# Fitting a minibinder to a PEGA domain

How can a helical binder cover exposed proline and aromatic rings while also satisfying the polar groups on neighbouring strands? That is the problem posed by this site on a PEGA domain-containing protein from Sphaerotilaceae. All structures and binding changes here come from computer prediction, with none measured at the bench.

Target sequence: MRIAVSPWGNVEVNGTSVGTTPPLNELTLPEGRHQIVIRNADFPPYSATISVAPGQPVNLKHKFGS

Starting binder, 85 residues: SNANRAVNAIMGGDANAVKRELAKLSRSDAEIVLSALETIHDGMRSPRRRAIMGEIVRNQSEYVKTMDKKIIDKIAALAEELKAA

Predicted structure:
């Protein structure tokens, strides 16, 4: 999956930190449902549930503060 | 990548992880880390956290120039300070 966060965010997948964007821009996840939490200390966290399936690319974009 | 892990360690405030991950970096990876931290710094709103990140950016810039491993200890301490702020 591709990920873009403005201005920045720490990305958690199913409760585990997997990286900070920037520079993180892409994740490889197994098929199925995943809980994504994106944290930025200046804003409330963002959360979403995504589903990974063959042939179904996932793009997650989030802008804090807008 | 090594740059991804280093930025994540800094933003997580884990001094041991910062020391481990920054020590692994090539100069080119250290430049990627600097660029990411500059972007994060530009996007910070909290004055206290922004000030600490500015010091991290300055020290990372010096690390890019010198590759002096002693600078890593300063960055690790600042990362903990950032987490506590």
């Amino acid at each position: 999956m591709r990920i873009a966060v403005s201005p920045w965010g720490n990305v958690e997948v199913n409760g585990t930190s997997v990286g900070t964007t920037p520079p993180l821009n892409e994740l490889t996840l197994p098929e199925g449902r995943h809980q994504i939490v994106i944290r930025n200390a200046d804003f409330p966290p963002y959360s979403a549930t995504i589903s990974v399936a063959p042939g179904q690319p996932v793009n997650l974009k989030h802008k804090f503060g807008s | 990548s090594n740059a991804n892990r280093a930025v994540n360690a800094i933003m997580g405030g884990d001094a041991n992880a910062v020391k481990r991950e920054l020590a692994k970096l090539s100069r080119s990876d250290a430049e990627i880390v600097l660029s990411a931290l500059e972007t994060i710094h530009d996007g910070m709103r909290s004055p206290r956290r922004r000030a600490i990140m500015g010091e991290i950016v300055r020290n990372q810039s010096e690390y890019v120039k010198t590759m002096d491993k002693k600078i890593i200890d300063k960055i690790a301490a600042l990362a903990e300070e950032l987490k506590a702020a």

Every swap is made in the binder, and each design is built on and compared with the best design so far.

## The proline patch and its borders

Valine 7 rests on target Thr20 and Pro23, alanine 36 on Pro22 and Pro23, and arginine 45 on Asp42 and Phe43. What follows from swapping valine 7 to alanine, alanine 36 to glutamine and arginine 45 to isoleucine?

Prediction: The design comes out behind. It has no reliable pose, and the three effects cannot be separated.

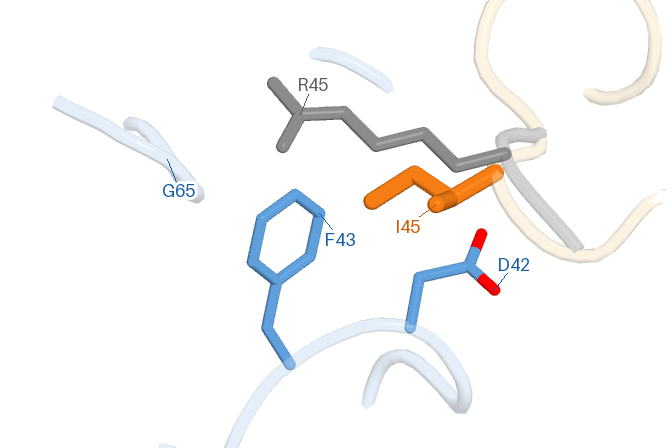
Arginine 45 (gray) to isoleucine (orange), overlaid on the earlier pose beside target Asp42 and Phe43 (blue). Throughout, dashed lines are the polar contacts of just the one model drawn; the text follows the consensus of the predictions, so the two can differ.

What about valine 7 to tyrosine alone, where helix 1 meets target Thr20 and Pro23?

Prediction: It underperforms in silico. Its placement is uncertain, but the ring may be too bulky here.

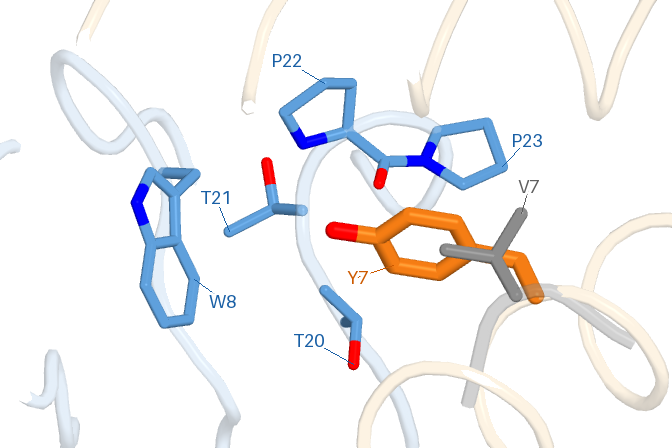
Valine 7 to tyrosine, overlaid near target Thr20 and Pro23.

Alanine 3 grazes target Pro23, asparagine 4 lies against Leu24, and isoleucine 40 covers Trp8 and Pro22. How do alanine 3 to arginine, asparagine 4 to arginine and isoleucine 40 to valine fare together?

Prediction: This is a poorer predicted binder, with no clear pose. Long charged side chains or reduced nonpolar coverage could be responsible.

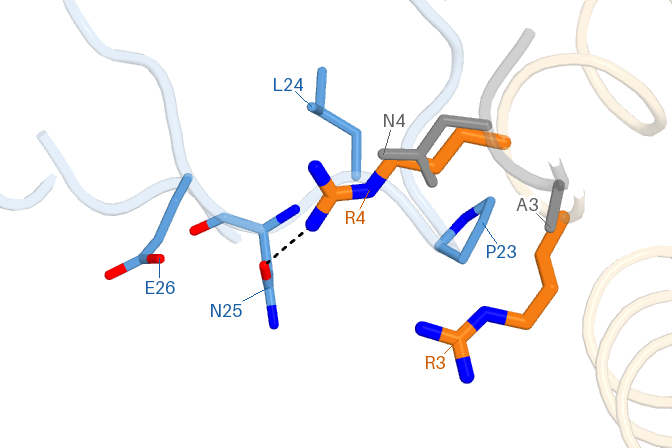
Alanine 3 and asparagine 4 to arginine, near target Pro23 and Leu24.

## Around the target's tryptophan

Methionine 44, in a binder loop, brushes target Trp8 and Asp42. What does methionine 44 to lysine do?

Prediction: The swap is deleterious in the model. A salt bridge to the aspartate is conceivable, but no dependable pose supports one.

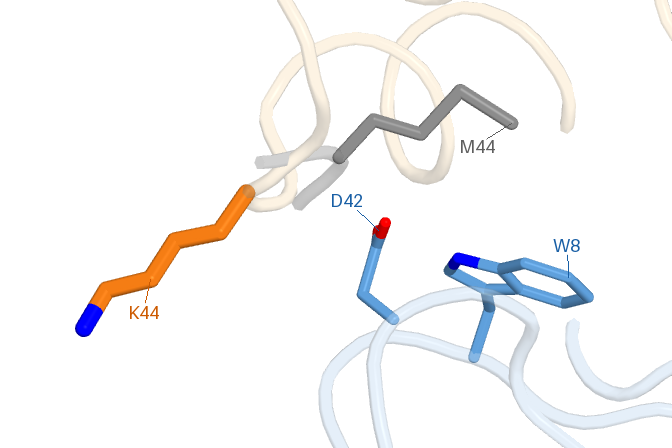
Methionine 44 to lysine, beside target Trp8 and Asp42.

How does isoleucine 40 to glutamate affect helix 3, where it meets target Trp8 and Pro22?

Prediction: The design falls behind, its placement unresolved. Burying a charge against these rings is probably costly.

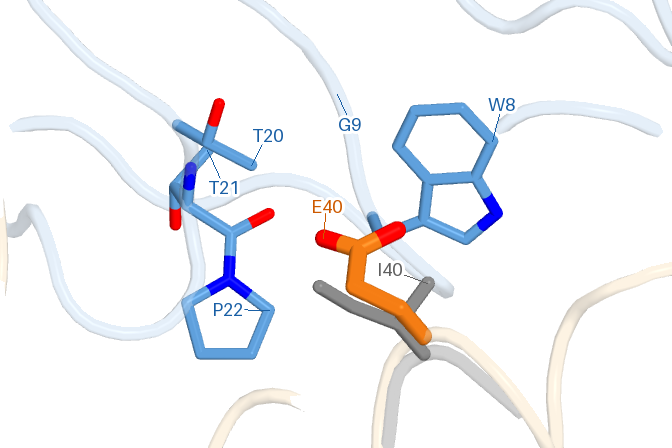
Isoleucine 40 to glutamate, overlaid near target Trp8 and Pro22.

Asparagine 8 hydrogen-bonds to target Asn10, Ser17 and Thr20, while alanine 36 and isoleucine 40 share target Pro22. What comes of asparagine 8 to serine, alanine 36 to leucine and isoleucine 40 to methionine?

Prediction: The combination underperforms, without a settled pose. Serine may be too short for those bonds, though either other swap could matter.

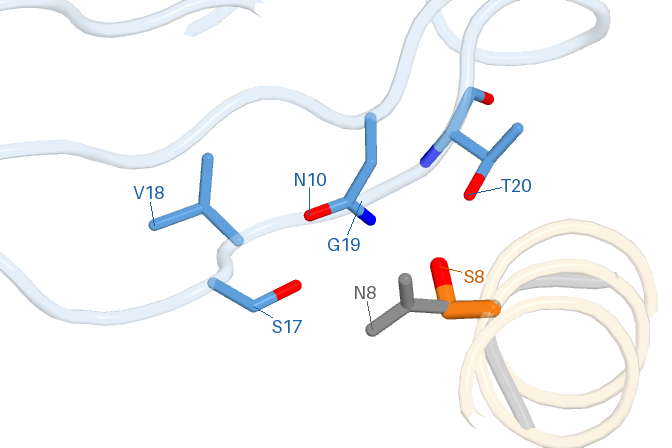
Asparagine 8 to serine, overlaid near target Asn10, Ser17 and Thr20.

Isoleucine 40 to leucine keeps a hydrocarbon of equal size facing target Trp8 and Pro22. How does it compare?

Prediction: Leucine makes a poorer predicted binder. The geometry is uncertain, but the result suggests that branching matters as well as hydrophobicity.

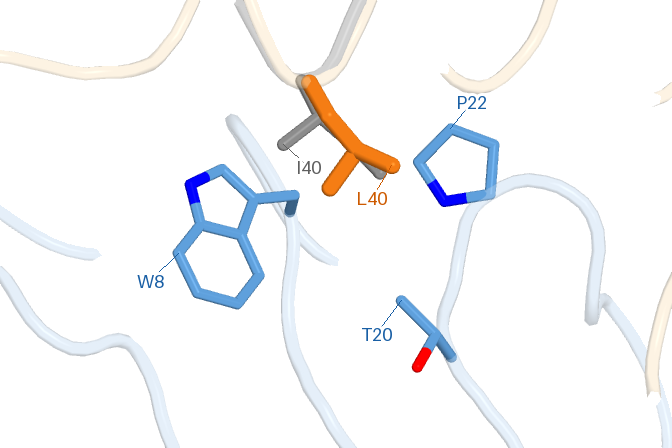
Isoleucine 40 to leucine, with target Trp8, Thr20 and Pro22.

Glycine 43, in helix 3, skims target Pro7, Trp8 and Asp42. What is the effect of glycine 43 to phenylalanine?

Prediction: It comes out behind and cannot be placed reliably. The ring may lack room, or the helix end may need glycine's flexibility.

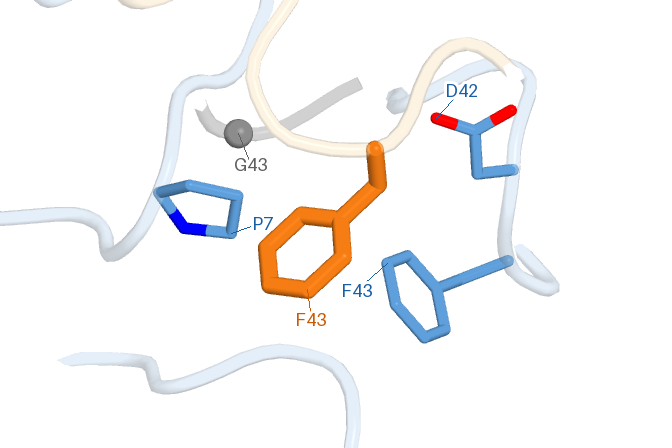
Glycine 43 to phenylalanine, overlaid near target Pro7, Asp42 and Phe43.

## Helix 4 and the target's strands

Glutamine 60, in helix 4, has no lasting contact with the target. What happens with glutamine 60 to methionine?

Prediction: It outperforms the start in silico by a wide margin and is carried forward. Met60 makes no consistent target contact either, so contacts do not explain the gain. It might stabilize the binder's fold.

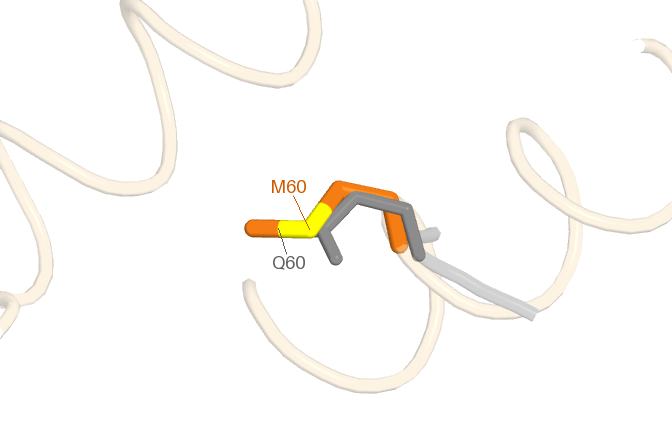
Glutamine 60 to methionine, with no target residue close enough to draw.

Asparagine 8 bonds to target Asn10, Ser17 and Thr20 and lies over Gly19. Where does asparagine 8 to histidine lead?

Prediction: The design comes out behind. His8 keeps target Ser17, Thr20 and Gly19 as partners but loses the Asn10 bond, a possible cost in this setting.

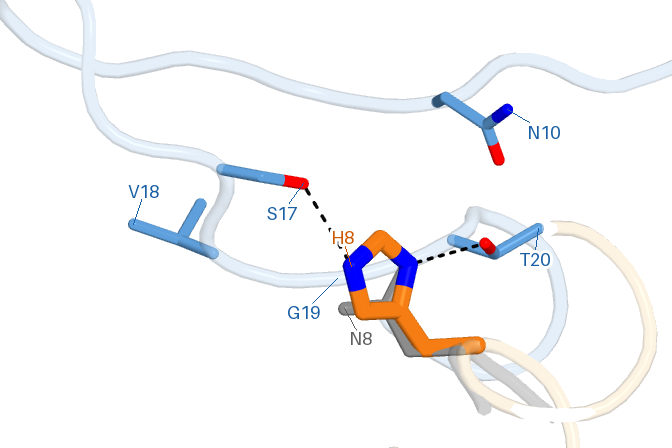
Asparagine 8 to histidine, with target Asn10, Ser17, Gly19 and Thr20.

Serine 46, in the loop, lightly touches target Asp42, and arginine 49, in helix 4, grazes target Ala41. What if asparagine 8 to histidine comes with serine 46 to histidine and arginine 49 to threonine?

Prediction: This is a far better predicted binder, and all three swaps join Met60 in the best design so far. His8 bonds to target Ser17 and lies along Ser17, Val18 and Gly19, while binder Asn4 gains a hydrogen bond to the backbone of target Leu24. His46 only brushes target Asp42, and Thr49 has no regular target partner. Because His8 alone underperforms, the gain seems to need one or both companion swaps, perhaps through a shift in how the binder sits.

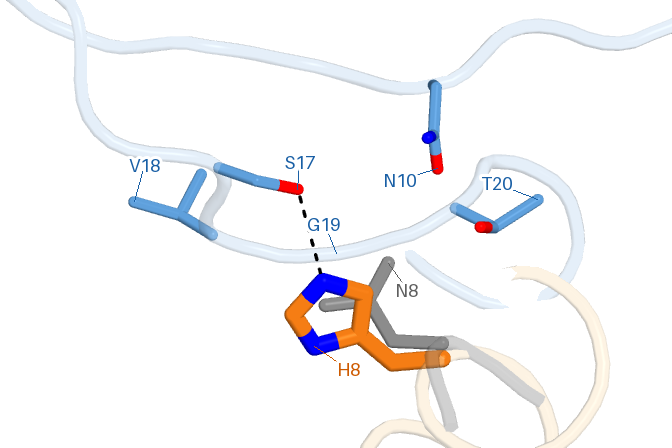
Asparagine 8 to histidine, with target Ser17, Val18 and Gly19.

Histidine 8 follows that strand, isoleucine 40 covers target Trp8 and Pro22, and leucine 78, in helix 5, has no steady target partner. How do histidine 8 to arginine, isoleucine 40 to methionine and leucine 78 to alanine perform?

Prediction: They are strongly deleterious in silico, leaving no trustworthy pose. Both the interface and the binder's own packing may suffer.

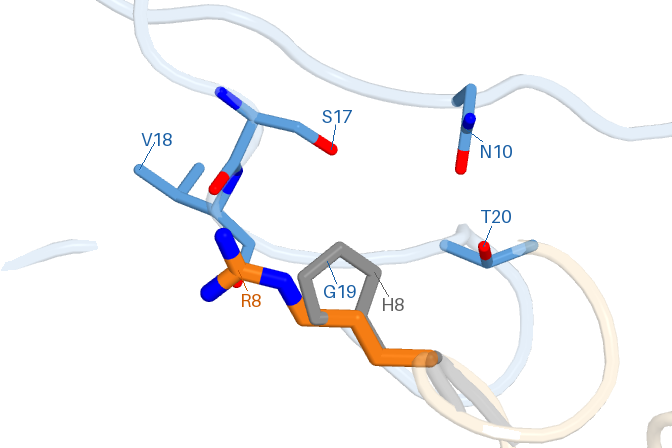
Histidine 8 to arginine, overlaid near target Ser17, Val18 and Gly19.

Alanine 3 grazes target Pro23, histidine 8 bonds to Ser17, and threonine 39 leans on Pro22. What about alanine 3 to glycine, histidine 8 to glutamate and threonine 39 to phenylalanine?

Prediction: The design falls far behind, with no clear placement. A looser helix, lost strand packing or crowding at the proline could each contribute.

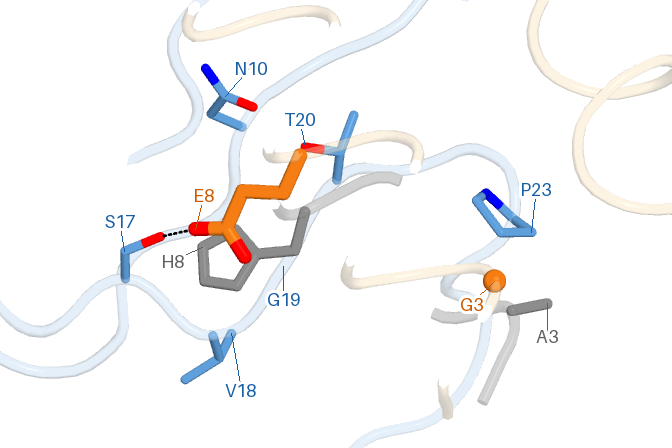
Histidine 8 to glutamate and alanine 3 to glycine, near target Ser17 and Pro23.

## Across the central rings

Valine 7 meets target Thr20 and Pro23, methionine 11 covers Trp8 and Thr20, and methionine 44 brushes Trp8 and Asp42. What results from valine 7 to alanine, methionine 11 to histidine and methionine 44 to phenylalanine?

Prediction: The design greatly underperforms. His11 keeps both partners, adds target Asn10 and bonds to Thr20. Phe44 settles against target Trp8, while Ala7 retains only target Pro23. The new contacts may not repay the loss of nonpolar packing from helix 1.

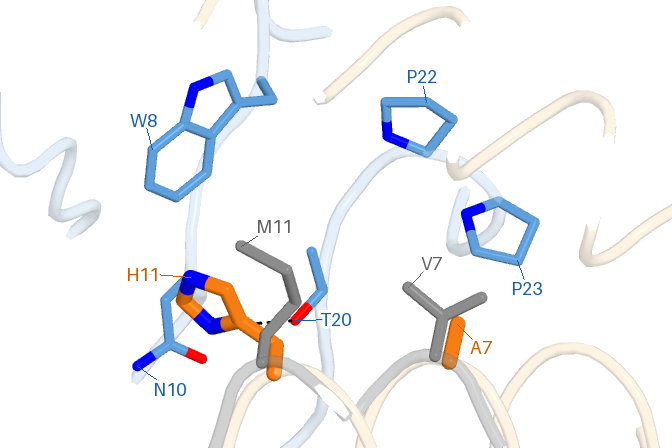
Methionine 11 to histidine and valine 7 to alanine, with target Trp8, Thr20 and Pro23.

With histidine 8 on the target's strand and alanine 36 and isoleucine 40 on its rings, how do histidine 8 to asparagine, alanine 36 to threonine and isoleucine 40 to tyrosine fare?

Prediction: They give a much poorer predicted binder of uncertain pose. Asparagine serves in earlier designs, so crowding along helix 3 is a plausible, unproven cause.

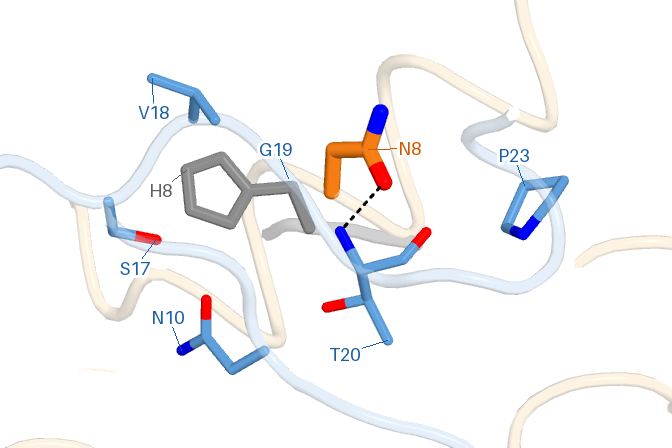
Histidine 8 to asparagine, with target Asn10, Ser17 and Thr20.

## The target's loops

Arginine 45 rests against target Asp42 and Phe43, with a backbone hydrogen bond to Asp42. What does arginine 45 to valine change?

Prediction: The design comes out far behind. Val45 keeps the bond and the packing at target Asp42 but loses Phe43, suggesting that arginine's reach, and perhaps its charge, matters.

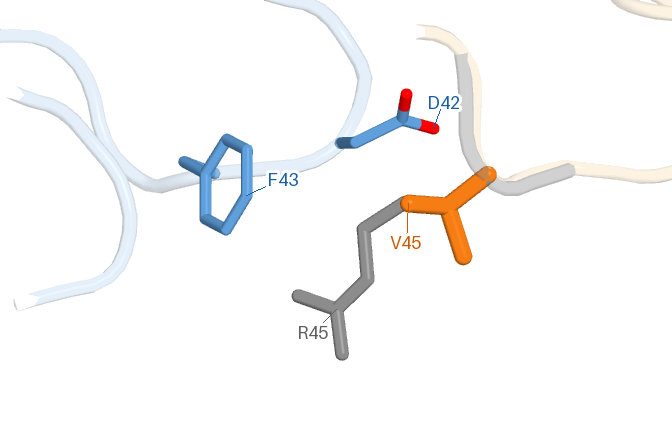
Arginine 45 to valine, with target Asp42 and Phe43.

Alanine 3 grazes target Pro23, while valine 7 and alanine 36 press against it. What happens with alanine 3 to lysine, valine 7 to leucine and alanine 36 to glutamate?

Prediction: The set is strongly deleterious in the model, and no reliable pose emerges. Extra bulk or charge may fit poorly against the prolines.

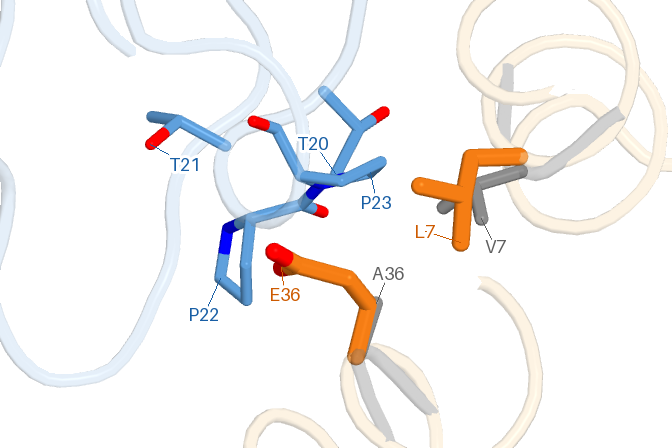
Alanine 36 to glutamate and valine 7 to leucine, overlaid near target Thr20, Pro22 and Pro23.

Asparagine 4 lies against target Leu24 and bonds to its backbone. How does asparagine 4 to glycine compare?

Prediction: It underperforms by a large margin, its placement unresolved. Glycine offers no side chain for bonding and may also loosen helix 1.

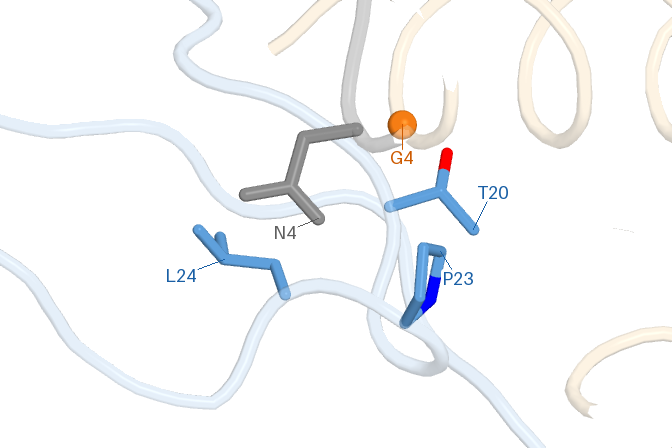
Asparagine 4 to glycine, with target Pro23 and Leu24.

## The whole interface

The best design overall combines asparagine 8 to histidine, serine 46 to histidine, arginine 49 to threonine and glutamine 60 to methionine. It is a far better predicted binder than the start, with a confidently modelled interface.

Final sequence: SNANRAVHAIMGGDANAVKRELAKLSRSDAEIVLSALETIHDGMRHPRTRAIMGEIVRNMSEYVKTMDKKIIDKIAALAEELKAA

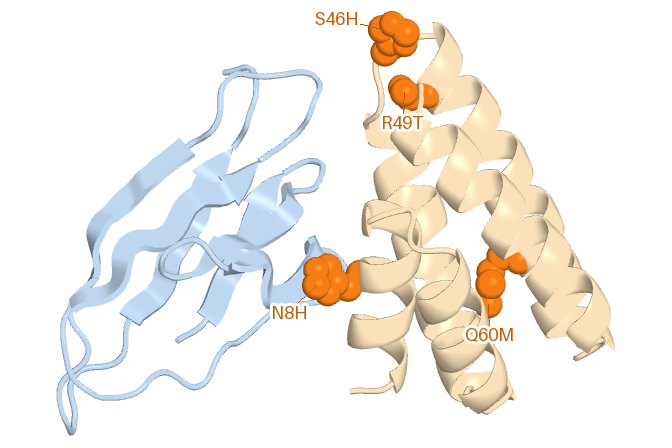
The final complex, with the target pale blue, the binder pale orange and the changed side chains as orange spheres.

The predictions favor a closely fitted, mostly nonpolar centre. Binder Val7 and Met11 cover target Thr20 and its neighbouring rings, compact Ala36 and Thr39 meet the prolines, and branched Ile40 spans target Trp8 and Pro22. Around it they favor polar side chains: Asn4 bonding to the target's backbone, long Arg45 reaching target Phe43, and His8 along the strand when accompanied by His46 and Thr49. Met60 is favored too, despite lacking a direct interface role.

The predictions argue against charge or altered branching at binder position 40, large rings at 7 and 43, lysine at 44, and shortening the side chains at 4 and 45.